# Mutational analysis of a nanobody designed against a *Pseudomonas* NlpC/P60 protein

The target is an NlpC/P60 domain-containing protein from *Pseudomonas*, possibly a single domain of it, with the sequence: MHRLLQSARQLVGTPYRWGGTSAKTGFDCSGLLVYLFRKEIGLELPRTTRSMIHQKHRQVPRHALKPGDAVFFSHNGGARVSHVGLYLGDDRFIHAPRSGKTVRIDSLSNSYWDRNFTTARRFRH

The starting binder is a nanobody (VHH) with the sequence: EVQLVESGGGLVQPGGSLRLSCAASGFTFSYYKMSWVRQAPGKGLEWIGRIGSSGGANYNPSLESLVTISRDNSKNTLYLQMNSLRAEDTATYYCARVNDFIISYNPLLKIDVWGQGTTVTVSS

This is the structural model for those sequences.
């Protein structure tokens, strides 16, 4: 777990790339998690956010989040999940936000991410 | 037992403002998204909006310019501020707790606890 979080923080500044799963060329939101879990945990996650949600994994309520949990978001406060990040603790998460941006850390306490937070999953244990 | 108790309703003149409160008890308030819903006499339920644990709110687009939802987690209290009220805003207003484990595109179907309601009448 510590190595997962350390590796994630080292990727801050990596470009967003649609369909990306490579530290050299960039990540999309789900590709970042696929890369990190494969590299540091040896766990193969589904490639897309939609596929990650469809698998039966432990659902985690917001107040029980632990570092290493996946946090999922909608757009415009809707029910449809369209984005994912990796929880770092203290309401912070790391993600590849969108085209034209880089991997960065944002906060669940920010009003945009708070209103769009939808669900969380724990892929390990 | 889980309870939601609304207050602050009453008679208000057209163009006036009103702030409703909802006192929550029997659960850890800061863990839950909360919602406001209203029902005009003889009409169906109308979802007003939802507020996350940290204060990020989503609104029914038709009401967004008229209402503001806020919360004070230290007081276990949810608020609805209403401005520029009209006769059509006459309704019973309900405080509601959202269950995020329920999957639905209809926000009313995600509510697992309802308050008793407080009545707002907008009249000259």
């Amino acid at each position: 777990m510590h190595r997962l979080l350390q590796s994630a923080r080292q990727l801050v500044g990596t470009p967003y790339r649609w369909g990306g799963t490579s530290a050299k060329t960039g990540f999309d939101c789900s590709g970042l998690l696929v890369y990190l879990f494969r590299k540091e945990i040896g766990l193969e996650l589904p490639r897309t956010t939609r596929s990650m949600i469809h698998q039966k994994h432990r659902q985690v309520p917001r107040h029980a989040l632990k570092p290493g949990d996946a946090v999922f978001f909608s757009h415009n406060g809707g029910a449809r999940v369209s984005h994912v990040g990796l929880y770092l603790g203290d309401d912070r998460f790391i993600h590849a936000p969108r085209s034209g941006k880089t991997v960065r850390i944002d906060s669940l306490s920010n009003s945009y991410w708070d209103r769009n937070f939808t669900t969380a999953r724990r892929f390990r244990h | 037992e889980v309870q939601l108790v609304e207050s602050g309703g009453g008679l208000v003149q057209p163009g006036g403002s009103l702030r409703l409160s909802c006192a929550a008890s029997g659960f850890t308030f800061s863990y839950y998204k909360m919602s406001w819903v209203r029902q005009a006499p003889g009409k169906g339920l109308e979802w007003i909006g939802r507020i996350g644990s940290s204060g990020g709110a989503n609104y029914n687009p038709s009401l967004e310019s008229l209402v503001t939802i806020s919360r004070d987690n230290s007081k276990n209290t949810l608020y609805l501020q209403m401005n520029s009220l009209r006769a059509e805003d006459t309704a019973t207003y309900y405080c509601a707790r959202v269950n995020d484990f329920i999957i639905s595109y209809n926000p009313l179907l995600k509510i697992d606890v309802w308050g008793q309601g407080t009545t707002v009448t907008v009249s000259s």

Residues are numbered sequentially along each chain, not by an antibody scheme. The site on the target comprises loop residues Gln59 to His63, Asn76 to Arg80, Leu108, Ser109 and Phe117, helical residues Ser111 and Asp114 to Asn116, and strand residues Thr118 and Thr119. The nanobody meets it with three binding loops, CDR1, CDR2 and CDR3.

Each variant mutates the best binder so far, called the baseline, and is compared with it. All structures and outcomes are computational predictions, with no experimental measurement behind them.

## 1. Phe101 to Tyr

Phe101, in CDR3, rests against Gln59 and Pro61 of the target. With tyrosine in its place, the interface is predicted to become far weaker, and the starting design remains the baseline. The variant cannot be placed reliably on the target. Since tyrosine adds only a hydroxyl, the tip of the ring may lack room or a partner for a polar group.

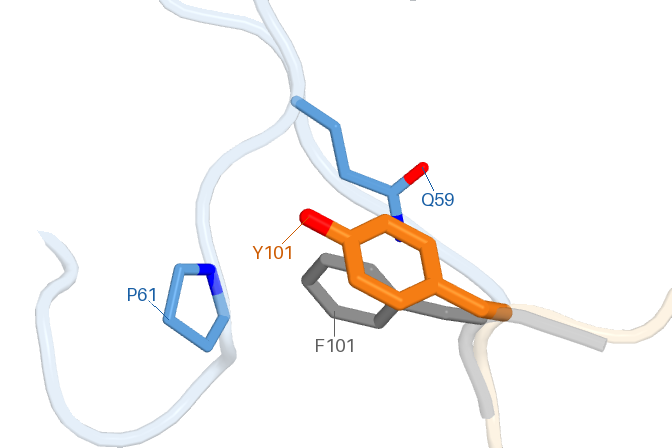
Phe101 to Tyr beside target Gln59 and Pro61, with the old side chain in gray, the new one in orange and target residues in blue. These views use one predicted model apiece and draw its polar contacts as dashes; the text goes by what most predictions agree on, which may be fewer bonds.

## 2. Phe101 to Thr

Threonine now replaces the same ring at target Gln59 and Pro61. Judged against the baseline, the mutation confers greatly diminished predicted binding and is set aside. Again no dependable model of the complex emerges. A short, branched side chain probably cannot cover the surface that phenylalanine does.

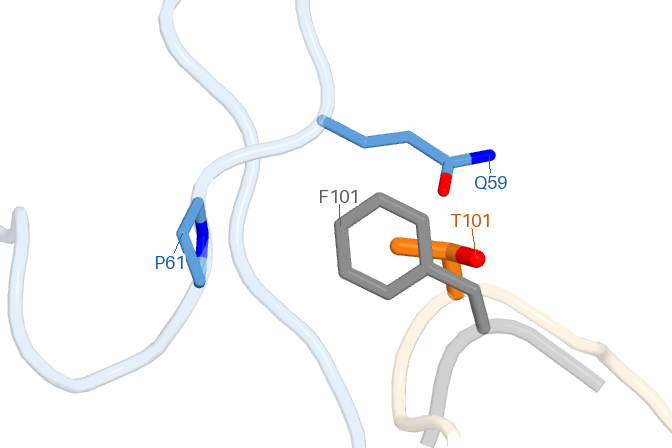
Phe101 to Thr, with target Gln59 and Pro61.

## 3. Ser53 to Tyr

Ser53, in CDR2, hydrogen-bonds through its backbone to target Asp114 and is mutated to tyrosine. Set against the baseline, the variant is computed to be far better, and it becomes the new baseline.

Tyr53 keeps the backbone bond and adds packing against target Arg62 and Phe117, while the binder's Ser54 loses its hydrogen bond to that arginine. An aromatic ring can lie along an arginine side chain and against another ring, and the surface buried in this way probably outweighs the lost bond.

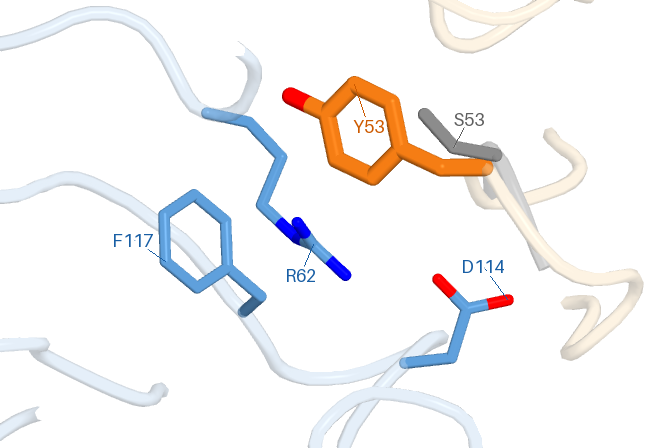
Ser53 to Tyr, with target Arg62, Asp114 and Phe117.

## 4. Asp100 to Pro

Asp100, in CDR3, makes a backbone hydrogen bond to target Gln59. With proline here, the interface is predicted to become stronger, and Pro100 joins Tyr53 in the baseline.

The proline gives up that bond and only grazes target Thr118. Elsewhere, the backbone of target Arg115 gains a hydrogen bond from binder Lys33 and loses one from binder Asn58. These contacts do not clearly explain the gain, though proline may restrict the loop to a suitable shape.

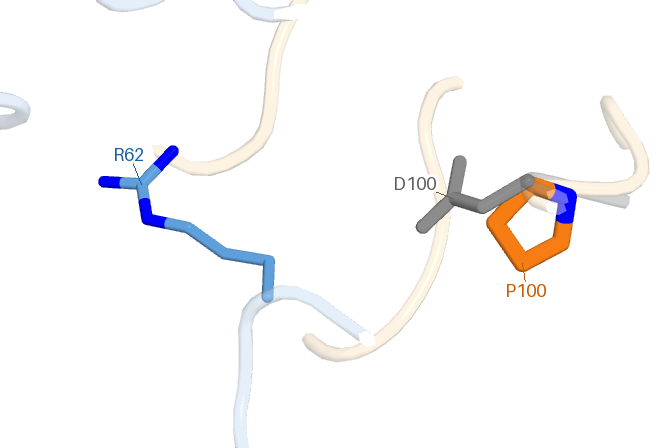
Asp100 to Pro, with target Arg62.

## 5. Gly56 to Lys

Gly56 is another CDR2 residue whose backbone bonds to target Asp114. Relative to the baseline, lysine confers much poorer predicted binding, so glycine stays. No reliable bound arrangement is found. Glycine permits close approach and backbone angles that other residues adopt with difficulty, and the loop may need this freedom to curl around the aspartate.

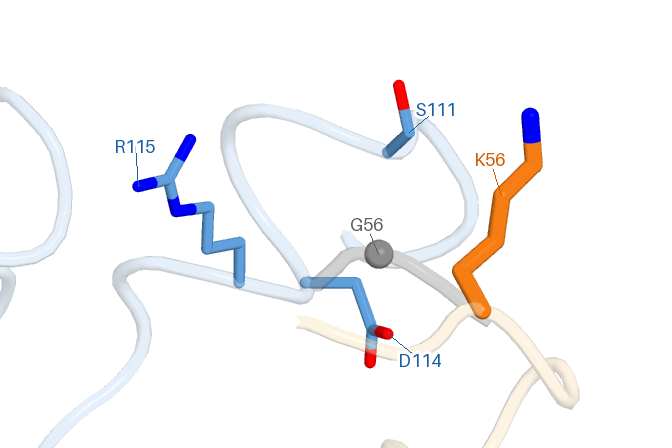
Gly56 to Lys, with target Ser111, Asp114 and Arg115.

## 6. Phe101 to Asp

Aspartate replaces the CDR3 phenylalanine that lies on target Gln59 and Pro61. In the computed comparison with the baseline, the variant comes out worse and is dropped. Asp101 scarcely reaches the glutamine and loses the proline altogether. A small, charged group is presumably a poor partner for proline's nonpolar ring.

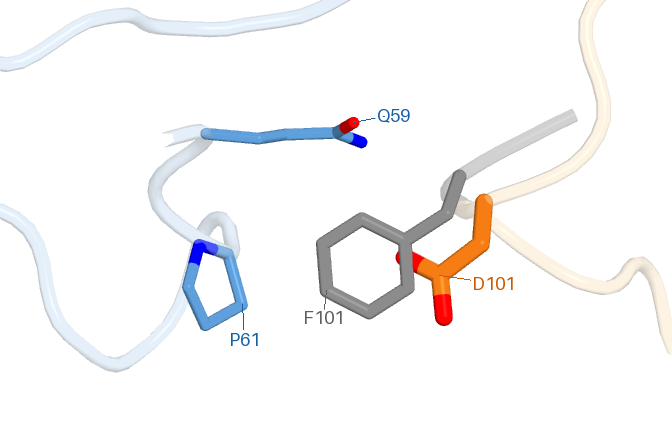
Phe101 to Asp, with target Gln59 and Pro61.

## 7. Tyr31 to His

Tyr31, in CDR1, leans on target His63. With histidine substituted, the interface is expected to be neither appreciably stronger nor weaker, and the baseline keeps tyrosine. His31 meets the same target residue, which suggests that either flat ring can supply this contact.

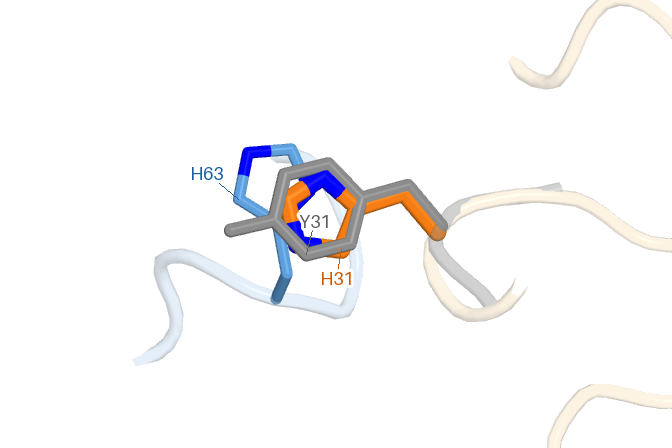
Tyr31 to His, with target His63.

## 8. Phe101 to Leu

Leucine, hydrophobic but not aromatic, takes the place of Phe101 at target Gln59 and Pro61. Judged against the baseline, it confers diminished predicted binding and is not retained. Leu101 just brushes the glutamine and no longer contacts the proline. Hydrophobicity alone thus seems insufficient, and the reach and flat face of the ring probably matter.

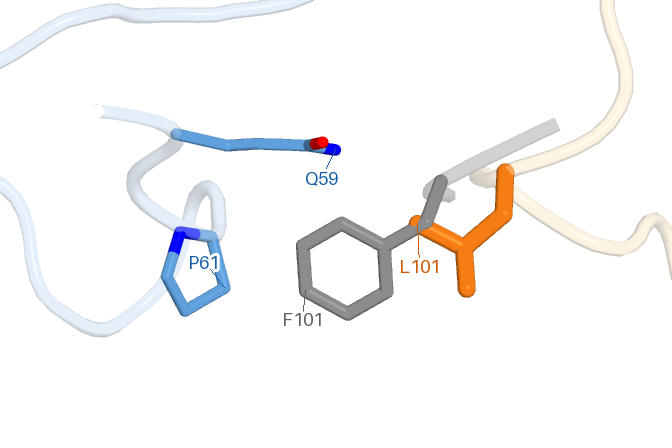
Phe101 to Leu, with target Gln59 and Pro61.

## 9. Gly56 to Asn

Gly56, with its backbone bond to target Asp114, is mutated to asparagine. Compared with the baseline, the variant is predicted to be far worse, and glycine is kept.

Asn56 preserves the backbone bond, adds another hydrogen bond to target Asp114, and packs against both that residue and target Ser111. Binder Asn58 regains its bond to the backbone of target Arg115, while binder Ser54 trades a hydrogen bond to the aspartate for simple packing. These mostly added contacts do not account for so large a decline. A side chain at position 56 may strain the loop or disturb its existing bonds.

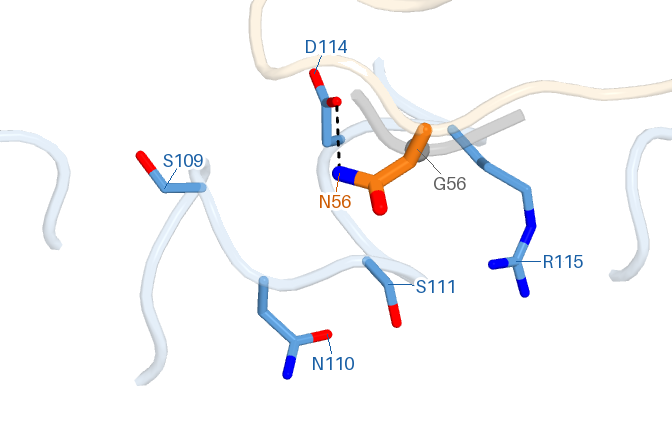
Gly56 to Asn, with target Ser109, Asn110, Ser111, Asp114 and Arg115.

## 10. Tyr31 to His, Pro100 to Glu and Tyr105 to Asp

In the baseline, Tyr31 rests on target His63, Pro100 grazes target Thr118, and Tyr105, in CDR3, lies against target Ala79 and Arg80. With histidine, glutamate and aspartate in their respective places, the interface is predicted to become stronger. All three mutations enter the baseline alongside Tyr53.

His31 maintains the existing contact. Glu100 packs against target Pro61 and Arg62 and hydrogen-bonds to the latter's backbone. Asp105 loses target Arg80 but stays against target Ala79 and bonds to its backbone, and binder Ile103 gains contact with target Thr118. Carboxylates are good acceptors for exposed backbone amides, and both of these target loops carry an arginine, so the acids plausibly suit them. Since His31 alone makes little difference, the acids are the likelier source of the gain, but neither is tested separately.

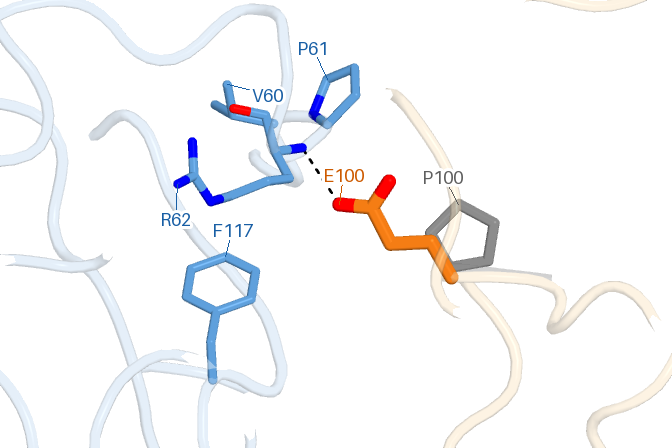
Pro100 to Glu, with target Val60, Pro61, Arg62 and Phe117.

## 11. Phe101 to Leu beside Glu100

Phe101 still contacts target Gln59 and Pro61, and leucine is now introduced in this new setting. Relative to the baseline, it confers weaker predicted binding, so phenylalanine remains. Leu101 does pack against the glutamine this time but still misses the proline, supporting the inference that contact between the aromatic ring and target Pro61 is valuable.

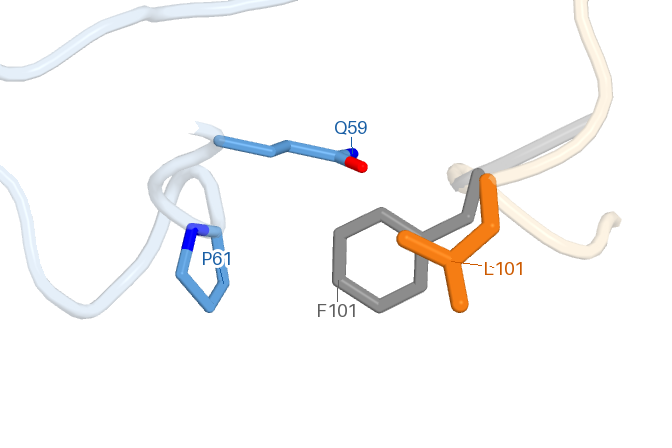
Phe101 to Leu, with target Gln59 and Pro61.

## 12. Gly56 to Trp

Tryptophan replaces Gly56, whose backbone bonds to target Asp114. The variant is computed to be far worse than the baseline and is discarded. Its position on the target is too uncertain to assign contacts. Charged, polar and aromatic replacements have now all fared badly, which points to a need for glycine itself.

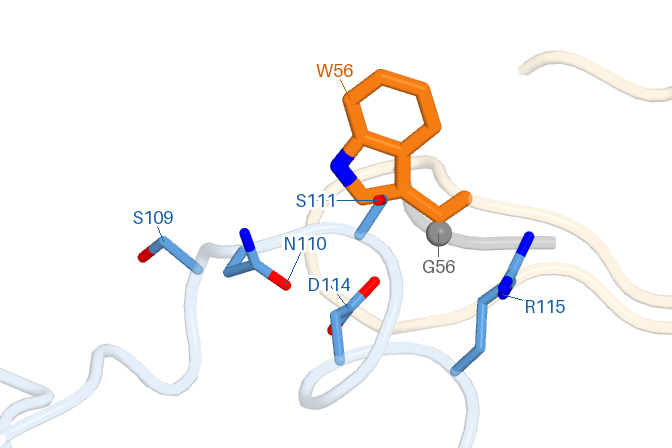
Gly56 to Trp, with target Ser109, Asn110, Ser111, Asp114 and Arg115.

## 13. Lys33 to Glu, Glu100 to Leu and Phe101 to Tyr

Lys33, in CDR1, hydrogen-bonds to the backbone of target Asp114, Arg115 and Phe117. Glu100 engages target Pro61 and Arg62, and Phe101 covers target Gln59 and Pro61. When they become glutamate, leucine and tyrosine respectively, the interface is expected to be far weaker, and the baseline stands.

No trustworthy complex results. Glutamate cannot donate hydrogen bonds to backbone carbonyls as lysine does, leucine has no polar group to bond with, and Tyr101 is unfavorable by itself in the starting design. Any of these may contribute, and their shares cannot be separated.

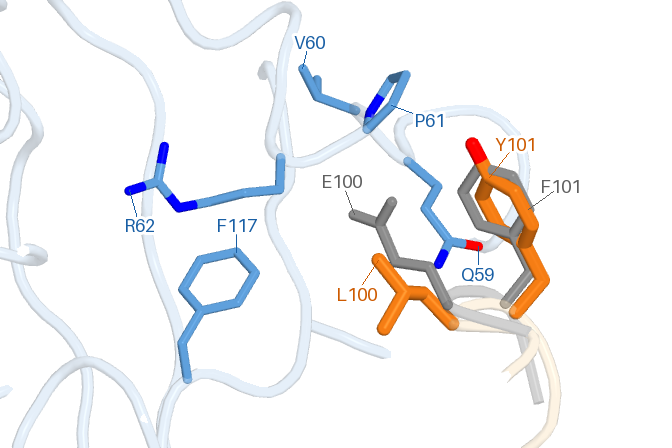
Glu100 to Leu and Phe101 to Tyr, laid onto the baseline's pose, with target Gln59, Val60, Pro61, Arg62 and Phe117.

## 14. Tyr53 to Ile, Ser54 to Arg and Gly56 to Asp

Tyr53, Ser54 and Gly56 all hydrogen-bond to target Asp114, and the tyrosine also lies against target Arg62 and Phe117. Judged against the baseline, their replacement by isoleucine, arginine and aspartate confers greatly diminished predicted binding and is not carried forward.

The binding geometry cannot be established. Loss of Gly56 might suffice, given its other variants, but removing the ring at 53 and enlarging residue 54 could also be costly.

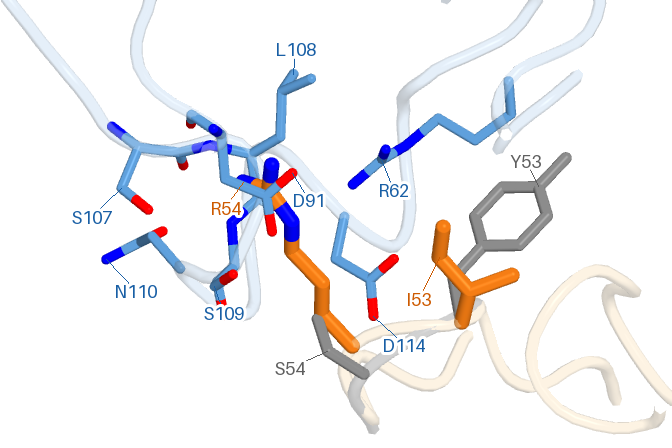
Tyr53 to Ile and Ser54 to Arg, laid onto the baseline's pose, with target residues including Arg62, Ser109 and Asp114.

## 15. His31 to Ser, Gly52 to His and Ser54 to Asp

His31, which rests on target His63, becomes serine. In CDR2, Gly52 lightly touches target Asp114 and becomes histidine, while Ser54, bonded to the same residue through backbone and side chain, becomes aspartate. Set against the baseline, the variant is predicted to be far worse, leaving the baseline unchanged.

There is no reliable structure to inspect. Binder Asp54 might repel target Asp114, and His52 might crowd the binder's loop, but no single mutation can be blamed.

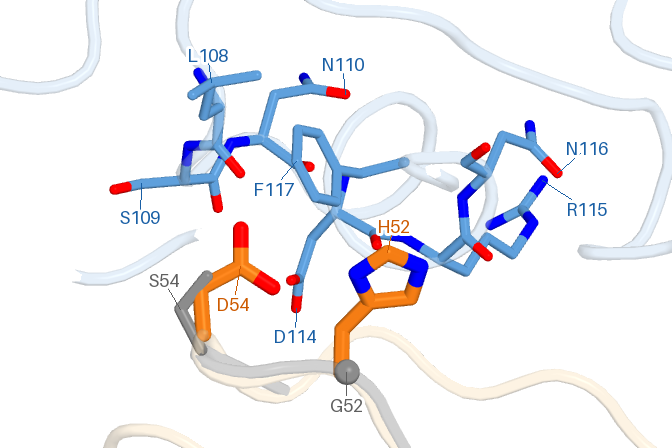
Ser54 to Asp and Gly52 to His, laid onto the baseline's pose, with target residues including Ser109, Asp114, Arg115 and Phe117.

## The resulting design and the target's preferences

The best design overall is variant 10, which is predicted to bind far better than the start and has a confidently modelled interface. It differs from the start by Tyr31 to His, Ser53 to Tyr, Asp100 to Glu and Tyr105 to Asp, giving the sequence: EVQLVESGGGLVQPGGSLRLSCAASGFTFSHYKMSWVRQAPGKGLEWIGRIGYSGGANYNPSLESLVTISRDNSKNTLYLQMNSLRAEDTATYYCARVNEFIISDNPLLKIDVWGQGTTVTVSS

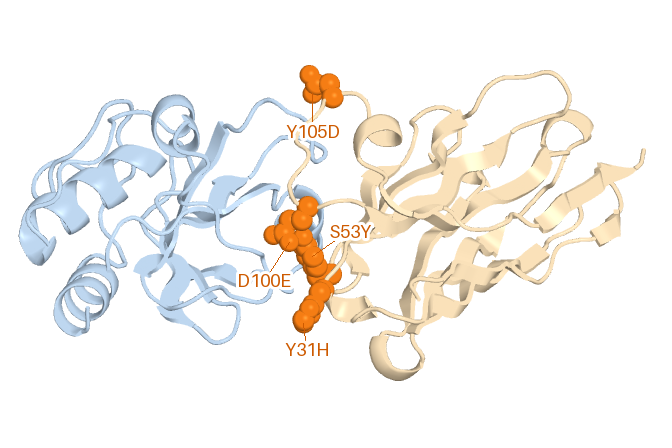
The final complex, with the target in pale blue, the binder in pale orange and side chains that differ from the start as orange spheres.

The predictions favor a CDR2 that surrounds target Asp114 with hydrogen bonds from the backbone of residues 53 to 56 and the Ser54 side chain, with glycine at 56. They also favor two aromatic residues: tyrosine at 53, against target Arg62 and Phe117, and phenylalanine at 101, against target Gln59 and Pro61. Either histidine or tyrosine serves at 31.

The favored design also bonds to the target's backbone through Lys33, Glu100, Asp105 and Lys110, the last reaching target Gly77, while binder Ile103 packs against target Ala79, Thr118 and Thr119. None of these five residues is tested in isolation.

The predictions argue most clearly against any side chain at 56, even one that adds contacts, and against a smaller or more polar residue at 101. More tentatively, because the evidence comes from combined mutations, they discourage reversing the charge at 33 or placing bulky or charged residues at 52 and 54.